Student: The target is homoarginine-6-hydroxylase 2-ODD-C23.2 from Arabidopsis thaliana.

Target sequence: MVIYHRKVVFTYVRAKRFYHFLNIEMVTDFKSLLPVIDISPLLAKCDDFDMAEDAGVVEVVGKLDRACRDVGFFYVIGHGISDDLINKVKEMTHQFFELPYEEKLKIKITPTAGYRGYQRIGVNFTSGKQDMHEAIDCYREFKQGKHGDIGKVLEGPNQWPGNPQEYKDLMEKYIKLCTDLSRNILRGISLALGGSPYEFEGKMLRDPFWVMRIIGYPGVNQENVIGCGAHTDYGLLTLINQDDDKTALQVKNVDGDWIPAIPIPGSFICNIGDMLTILSNGVYQSTLHKVINNSPKYRVCVAFFYETNFEAEVEPLDIFKEKHPRKETSQVAKRVVYGQHLINKVLTTFANLVENS

Starting minibinder: SPRLERLIEAARELLKEAKELLKNGDLEELIKMADSLLSDVKSLFSYARMLMEQGDLEAARRLLQLATELINLAQEIVDAALKLNPDSEEAKRLLEEVKKAIDRLEQLLEEIKN

Backbone model:
């Protein structure tokens, strides 16, 4: 770890100095302290039986490995999702959050709505501190009874806004594309860990649950307003689609420093979560991040969380235990039932939301 | 190896689930099952190639026999999906993936003979 960390930091500093010298795209490159990975070579080959041997795939896999070992956050370009769709998702989300409060409440989060729906500004807390955002919580829909008694509380349809009218169809298309993109990135991550491309498509992982948080951060006229307190993501992989004109997301690097995740137009921000940390036998560590708002403008962030199967019992995969053995596995060796942890978080969050209303 | 045994067991459980789903599954369930069967086929092919390179042709042949079972059932599932909706782009894509899997299987079986 120390040698790898020093190599990554040394390479980064040298690359940054080189871009300053060329004075090409200096604002974009200077503002990006996180890796930018063009995954188009990976996507071009991700369905081929021989993808692992492709030189373009090998190069992308190397970049994924370095990013996931270091900060656990990176920009994704060359992802094949159109700028039109990415921007329309944000535009329609802006339109919904601009509606009168009473219109937004028509889809408010309730137990009878499967804990899906709208949450008003100021009812969410992270580590005891109020988060200054509003949100829509959405979850993968599933057939009644599929996940037994534990899944029963999340049964039912998502509550999509009826205004804008096309919102549901747009978001369902977007979710499909994000699901496919996440799976393909995970094939690259599997190769980076030394597995076959398909280690994250095994029995417990091939029918992934997903979560989407559609988040609005009101504009502020003071500095350092907590939009979302520091946390790690629970699942495998997160795709973040955010407004391009404001920097509010901060990421904690391996040195313990908070660094800005400056938006890059047309990109996703991608990060690894707690379940990937477990599955990788701790090789890739999920990353603390927070949202600190300093802007008078309203900011939208649509976060897609690619998870395990709902009923997955998550433990380190055997291949990664063999390739990356660890001395102390007590925390990583604990079996985690994903659906149980999700439901516990949902119920606790809702109870706290009601208490703090 | 424990990895290989887990893969084989997972694939056999998927075959059981697929047979049940073929009886009463809707279009989306059939599509997801075909995807899962083909994903396991890809993993079985990868391990079979590794075993062939190591000279363990008996084990490789066993994995390819299991892959054959998954491919045959994936074909049945995709055919059922196309019967429900002949215009499904997802089912048409999966049909092409089944064809590619059959071609790859034939290549691997020929390599074992030599």
């Amino acid at each position: 770890m120390v040698i790898y960390h020093r190599k990554v930091v040394f390479t980064y500093v040298r690359a940054k100095r080189f871009y300053h010298f060329l004075n090409i795209e200096m604002v974009t490159d200077f503002k990006s302290l996180l890796p930018v990975i063009d995954i188009s070579p990976l996507l071009a080959k991700c369905d081929d039986f021989d993808m692992a041997e492709d030189a373009g795939v090998v190069e992308v896999v190397g970049k994924l490995d370095r990013a996931c070992r270091d900060v656990g956050f990176f920009y994704v370009i060359g992802h094949g999702i159109s700028d039109d769709l990415i921007n329309k998702v944000k535009e329609m989300t802006h339109q919904f959050f601009e509606l009168p409060y009473e219109e937004k409440l028509k889809i408010k989060i309730t137990p009878t709505a499967g804990y899906r729906g709208y949450q008003r500004i100021g009812v969410n807390f992270t580590s005891g501190k109020q988060d200054m955002h509003e949100a829509i919580d959405c979850y993968r829909e599933f057939k009644q009874g599929k996940h037994g008694d534990i899944g029963k509380v999340l049964e039912g349809p998502n509550q999509w806004p009826g205004n804008p009218q096309e919102y549901k169809d747009l978001m369902e298309k977007y979710i499909k594309l994000c699901t496919d993109l996440s799976r393909n990135i995970l094939r690259g991550i599997s190769l980076a860990l030394g597995g076959s491309p398909y280690e994250f498509e095994g029995k417990m992982l091939r029918d992934p649950f997903w979560v989407m948080r559609i988040i609005g951060y009101p504009g502020v006229n003071q500095e350092n307003v907590i939009g979302c307190g520091a946390h790690t993501d629970y699942g495998l992989l997160t795709l973040i689609n955010q407004d391009d004109d404001k920097t509010a997301l901060q990421v904690k690097n391996v040195d313990g420093d908070w660094i800005p995740a400056i938006p890059i137009p047309g990109s996703f921000i991608c990060n690894i979560g707690d379940m990937l940390t477990i599955l990788s036998n701790g090789v890739y560590q999920s990353t603390l991040h927070k949202v600190i708002n300093n802007s008078p403008k309203y900011r939208v962030c649509v976060a897609f969380f690619y998870e395990t199967n709902f009923e997955a019992e998550v433990e380190p995969l055997d291949i990664f235990k063999e390739k990356h053995p660890r001395k102390e596995t007590s925390q990583v060796a604990k079996r985690v039932v994903y659906g149980q942890h999700l439901i516990n978080k949902v119920l606790t969050t809702f109870a706290n939301l009601v208490e703090n209303s | 190896s424990p990895r290989l045994e887990r893969l084989i067991e997972a694939a056999r459980e998927l075959l059981k689930e697929a047979k049940e789903l073929l009886k009463n599954g809707d279009l989306e369930e059939l599509i997801k099952m075909a995807d899962s069967l083909l994903s396991d086929v890809k993993s079985l092919f990868s391990y079979a190639r590794m075993l062939m390179e190591q000279g363990d042709l008996e084990a490789a042949r066993r994995l390819l026999q299991l892959a054959t079972e998954l491919i045959n059932l994936a074909q049945e599932i995709v055919d059922a999906a196309l019967k429900l909706n002949p215009d499904s782009e997802e089912a048409k894509r999966l049909l092409e993936e089944v064809k590619k899997a059959i071609d790859r299987l034939e290549q691997l079986l020929e390599e074992i003979k030599n």

Tutor: Every structure and outcome here is a model's prediction, with no binding measurements behind it.

Student: Is R to V at binder position 104 harmful or helpful to the complex?

Tutor: Harmful, the predictions say. The mutation removes a positive charge from helix 4, but neither design settles convincingly on the target, so contacts cannot explain the loss. The starting design remains the incumbent, our best so far.

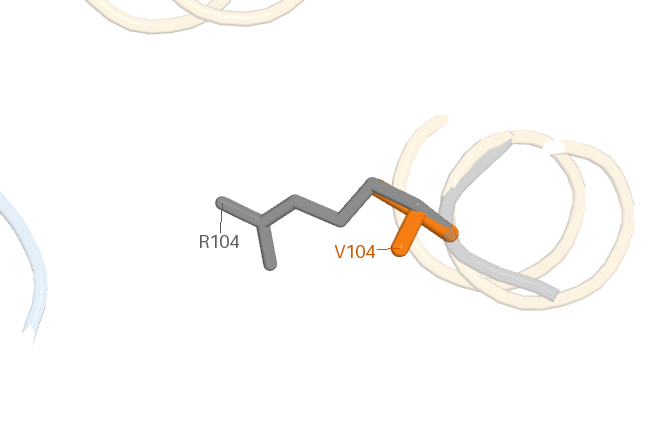
R to V at position 104, with the old binder overlaid on the new pose: old side chains are gray, new ones orange and target residues blue, though none is near enough here. Only one of the repeated predictions is pictured each time, with dashes for its possible hydrogen bonds; the text counts only contacts that most of the models share.

Student: How would you describe the impact of S to W at position 36, S to Y at 43 and S to F at 46?

Tutor: Strongly positive, by prediction, and this variant becomes the incumbent. With three small serines on helix 2 replaced by aromatics, the binder gains a well-defined placement. W36 rests against target R206 and D207 and hydrogen-bonds to the R206 backbone. Y43 lies along target S196, Y198 and E199, hydrogen-bonding to the last, while F46 covers target S196 and P197. Broad rings plausibly bury this loop better than serines, though no single mutation can take the credit.

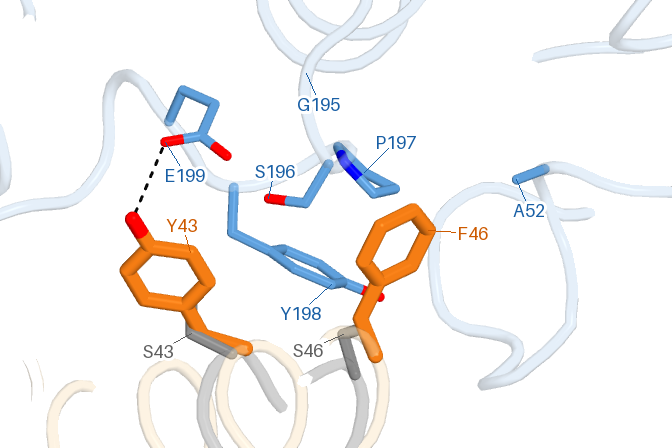
S to Y at position 43 and S to F at 46, with target A52 and G195 through E199.

Student: Would ordering L to Y at position 27, S to I at 39 and E to M at 97 give me a better binder?

Tutor: No, an equivalent one is predicted, so the incumbent stays. On helix 2, position 27 makes no lasting contact either way, and position 39 trades a hydrogen bond to target E201 for packing against Y198 and E201. On helix 4, M97 reaches target D47 and F49, where the glutamate had no stable partner. The added contacts bring no net gain.

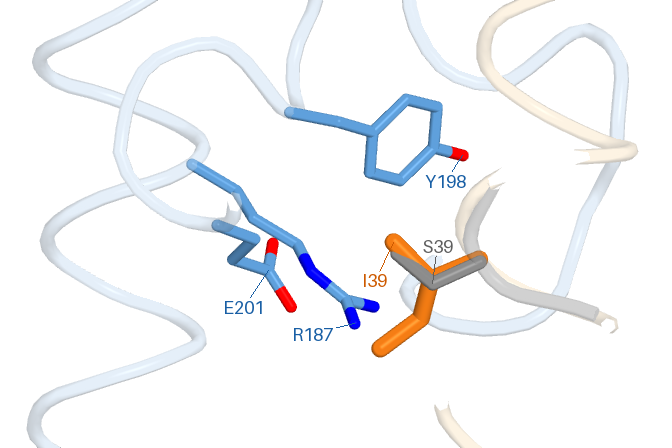
S to I at position 39, with target R187, Y198 and E201.

Student: Sort L to E at position 14 into a bin: stronger binder, weaker binder or no change.

Tutor: Slightly weaker, as modelled, so it is dropped. The leucine on helix 1 leans on target R206, whereas glutamate forms a salt bridge with it. Arginine has a long nonpolar stem, and an exposed charge pair may not repay the lost packing.

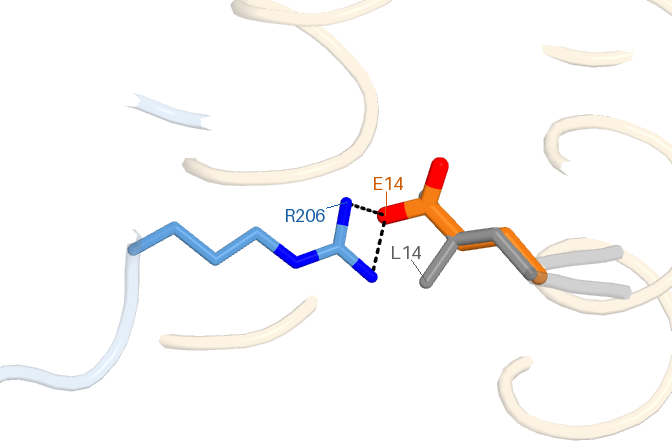
L to E at position 14, with target R206.

Student: Explain briefly how R to H at position 3 and W to Y at 36 change binding.

Tutor: They leave predicted binding as is, and neither is kept. On helix 1, H3 still touches target I319 but loses arginine's salt bridge to E322. Y36 preserves the packing against target R206 and D207, while its hydrogen bond moves from the R206 backbone to D207. Either ring seems able to serve there.

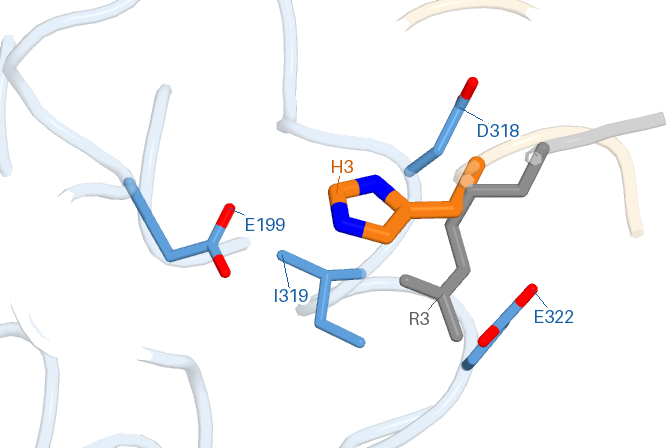
R to H at position 3, with target E199, D318, I319 and E322.

Student: Are L to Y at position 27 and S to I at 39, on their own, harmful or helpful?

Tutor: Helpful in the model, and both enter the incumbent. Position 27 still has no stable partner. I39 again swaps serine's hydrogen bond for packing against target Y198 and E201, and binder K42 gains a hydrogen bond to the target's D47 backbone. A branched nonpolar side chain beside the Y198 ring is the likelier cause, though Y27 may contribute. The comparison also suggests that M97 offset this pair's benefit earlier.

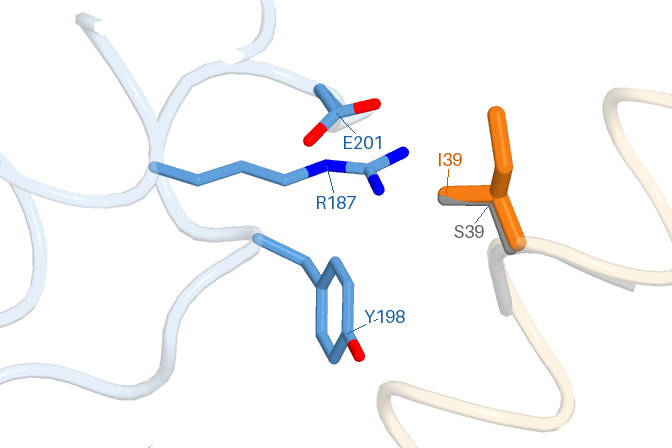
S to I at position 39, beside target R187, Y198 and E201.

Student: What is the impact of E to R at position 53 and Q to R at 107?

Tutor: Negligible, the predictions suggest, so the incumbent stands. Binder E53, on helix 2, sits near the target's own E53, and arginine turns that like-charge pairing into a salt bridge. Position 107, on helix 4, engages nothing before or after. Water may screen these charges enough that the repair counts for little.

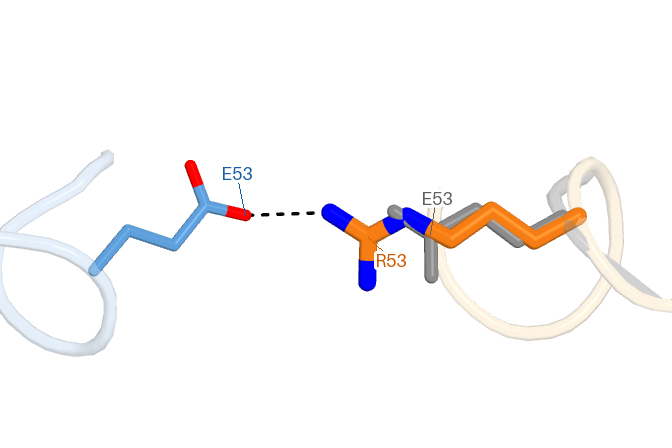
E to R at binder position 53, with target E53.

Student: Would K to Q at position 32 and K to L at 42 give me a better binder than I have now?

Tutor: No, a worse one is expected, so both helix 2 lysines stay. K32 forms a salt bridge with target D207, despite the target's positive R140 and K146 nearby, while Q32 only grazes D207. L42 keeps the packing against target F49 and Y198, but its side chain cannot hydrogen-bond to the D47 backbone. These lost polar links probably outweigh any relief from repulsion, although the blame cannot be divided.

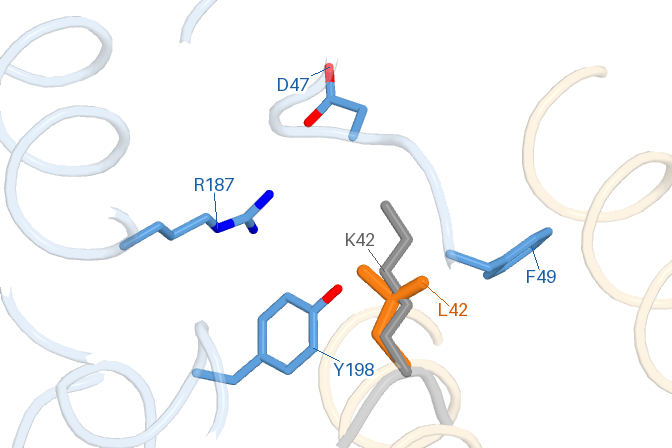
K to L at position 42, with target D47, F49, R187 and Y198.

Student: Which bin takes A to R at position 10 with N to E at 24: stronger, weaker or no change?

Tutor: No change in computed binding, so the variant is set aside. Both sit on helix 1, where position 24 stays unengaged. Unlike alanine, R10 reaches the target, hydrogen-bonding to the backbone of Y198 and E201 and touching G202. However, it nears the target's positive R206, and binder Y43 loses its hydrogen bond to target E199, so gains and losses may cancel.

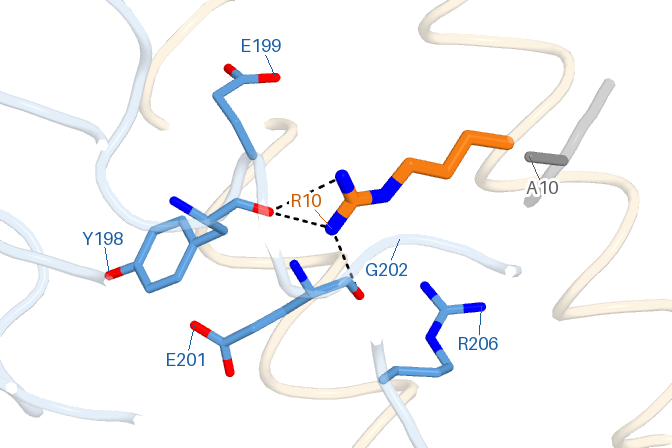
A to R at position 10, with target Y198, E201, G202 and R206.

Student: How do K to H at position 42 and Y to N at 43 change binding?

Tutor: Modelled binding holds level, and the incumbent stays. Like lysine, H42 touches target F49 and Y198 and hydrogen-bonds to the D47 backbone, which fits the idea that leucine lacked a useful donor. N43 gives up target E199 but still touches Y198 and hydrogen-bonds to S196, so a ring appears dispensable at 43.

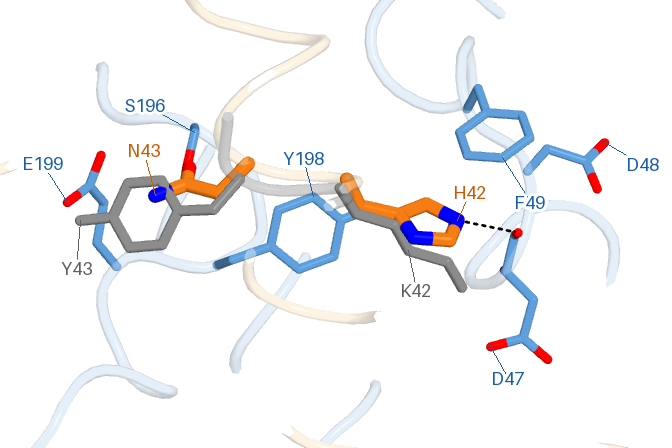
K to H at position 42 and Y to N at 43, with target D47, F49, S196, Y198 and E199.

Student: Does L to F at position 14 harm or help the complex?

Tutor: Neither; it is predicted to be roughly neutral, and leucine remains. Both side chains lie against target R206. Taken with the glutamate variant, this suggests that nonpolar contact matters here and extra bulk adds little.

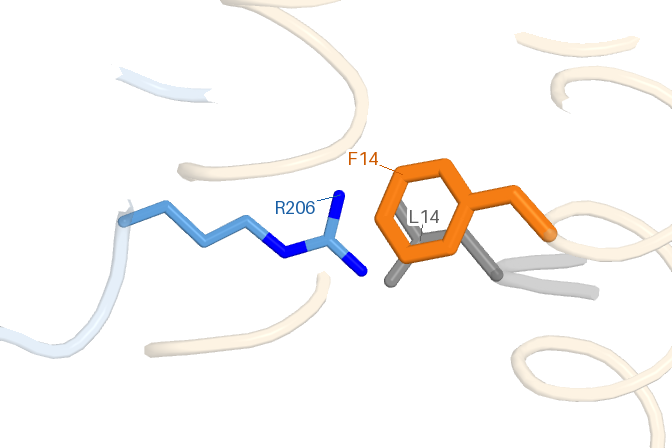
L to F at position 14, with target R206.

Student: How would you describe the impact of E to R at position 9 and A to R at 10?

Tutor: Slightly positive in the predictions, making this the incumbent. Position 9, on helix 1, has no lasting contact in either form. R10 again reaches the backbone of target Y198 and E201, which alanine could not, and binder R6 gains contacts with target D318 and E322. Since R10 was neutral alongside E24, its companion mutation seems to matter, perhaps through overall charge. The contacts do not settle it.

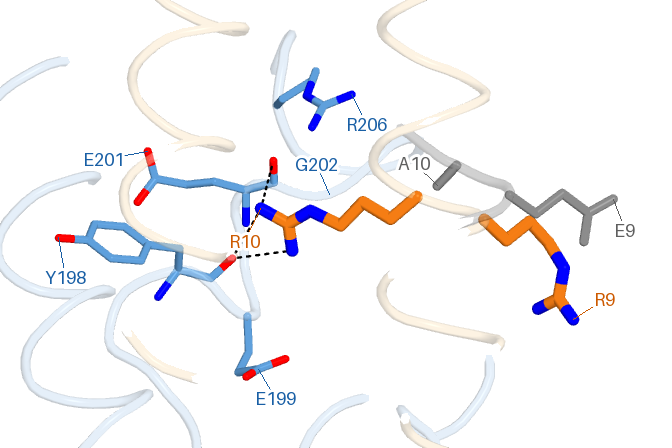
E to R at position 9 and A to R at 10, with target Y198, E201, G202 and R206.

Student: Would ordering L to F at position 7, D to E at 35 and Q to E at 54 get me a better binder?

Tutor: No, expect an equivalent one, so none is carried forward. Position 7 on helix 1 and position 54 on helix 2 have no steady partner either way. Also on helix 2, D35 only brushes target R183, and E35 loses even that. There is apparently little to gain or lose.

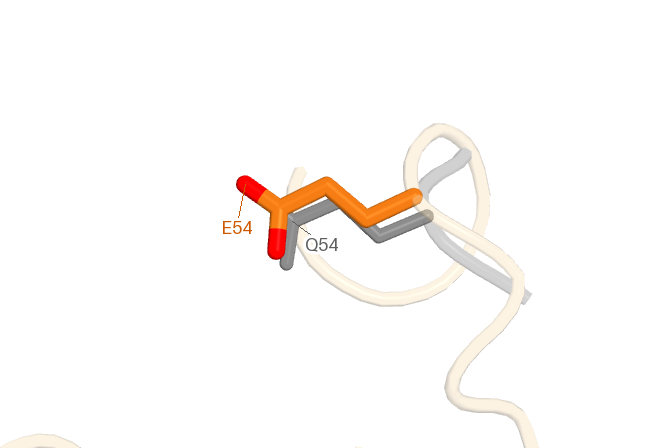
Q to E at position 54, with no target residue near enough to draw.

Student: Sort L to M at position 44 with Q to E at 54: stronger, weaker or no change.

Tutor: No change is predicted, and the incumbent holds. Neither helix 2 position engages the target before or after, which probably explains it.

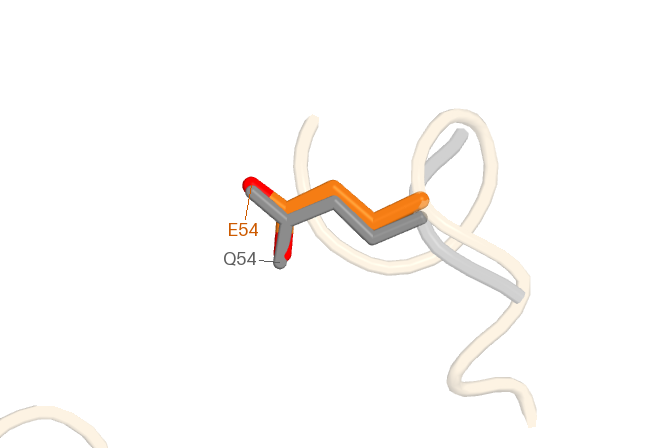
Q to E at position 54, with no target residue in drawing range.

Student: Which design is best overall?

Tutor: The one carrying R9, R10, Y27, W36, I39, Y43 and F46. It is predicted to be far better than the start, with a confidently modelled interface.

Its sequence: SPRLERLIRRARELLKEAKELLKNGDYEELIKMADWLLIDVKYLFFYARMLMEQGDLEAARRLLQLATELINLAQEIVDAALKLNPDSEEAKRLLEEVKKAIDRLEQLLEEIKN

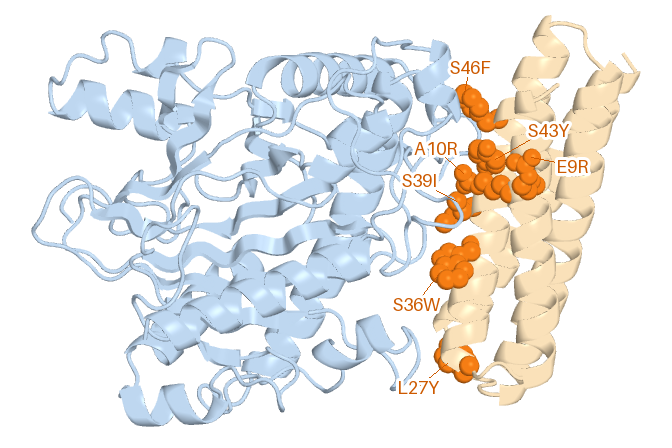
The whole final complex, with the target pale blue, the binder pale orange and side chains that differ from the start as orange spheres.

Student: What does this target want from a binder?

Tutor: The predictions favor a helix that covers the target loop from G195 to D207. The largest gain comes with aromatics at binder positions 36, 43 and 46 together, though tyrosine at 36 and asparagine at 43 appear tolerated. They also favor nonpolar side chains at 39, against target Y198, and at 14, against target R206.

Around that core, they appear to favor lysine at 32 for target D207, a side chain at 42 that both packs and donates a hydrogen bond to the target's D47 backbone, and, modestly, arginines at 9 and 10 together. Keep R104, which in the final model touches target F49 and pairs with D50.

Avoid valine at 104, glutamate at 14, and glutamine at 32 combined with leucine at 42. A new salt bridge is no guarantee of better predicted binding.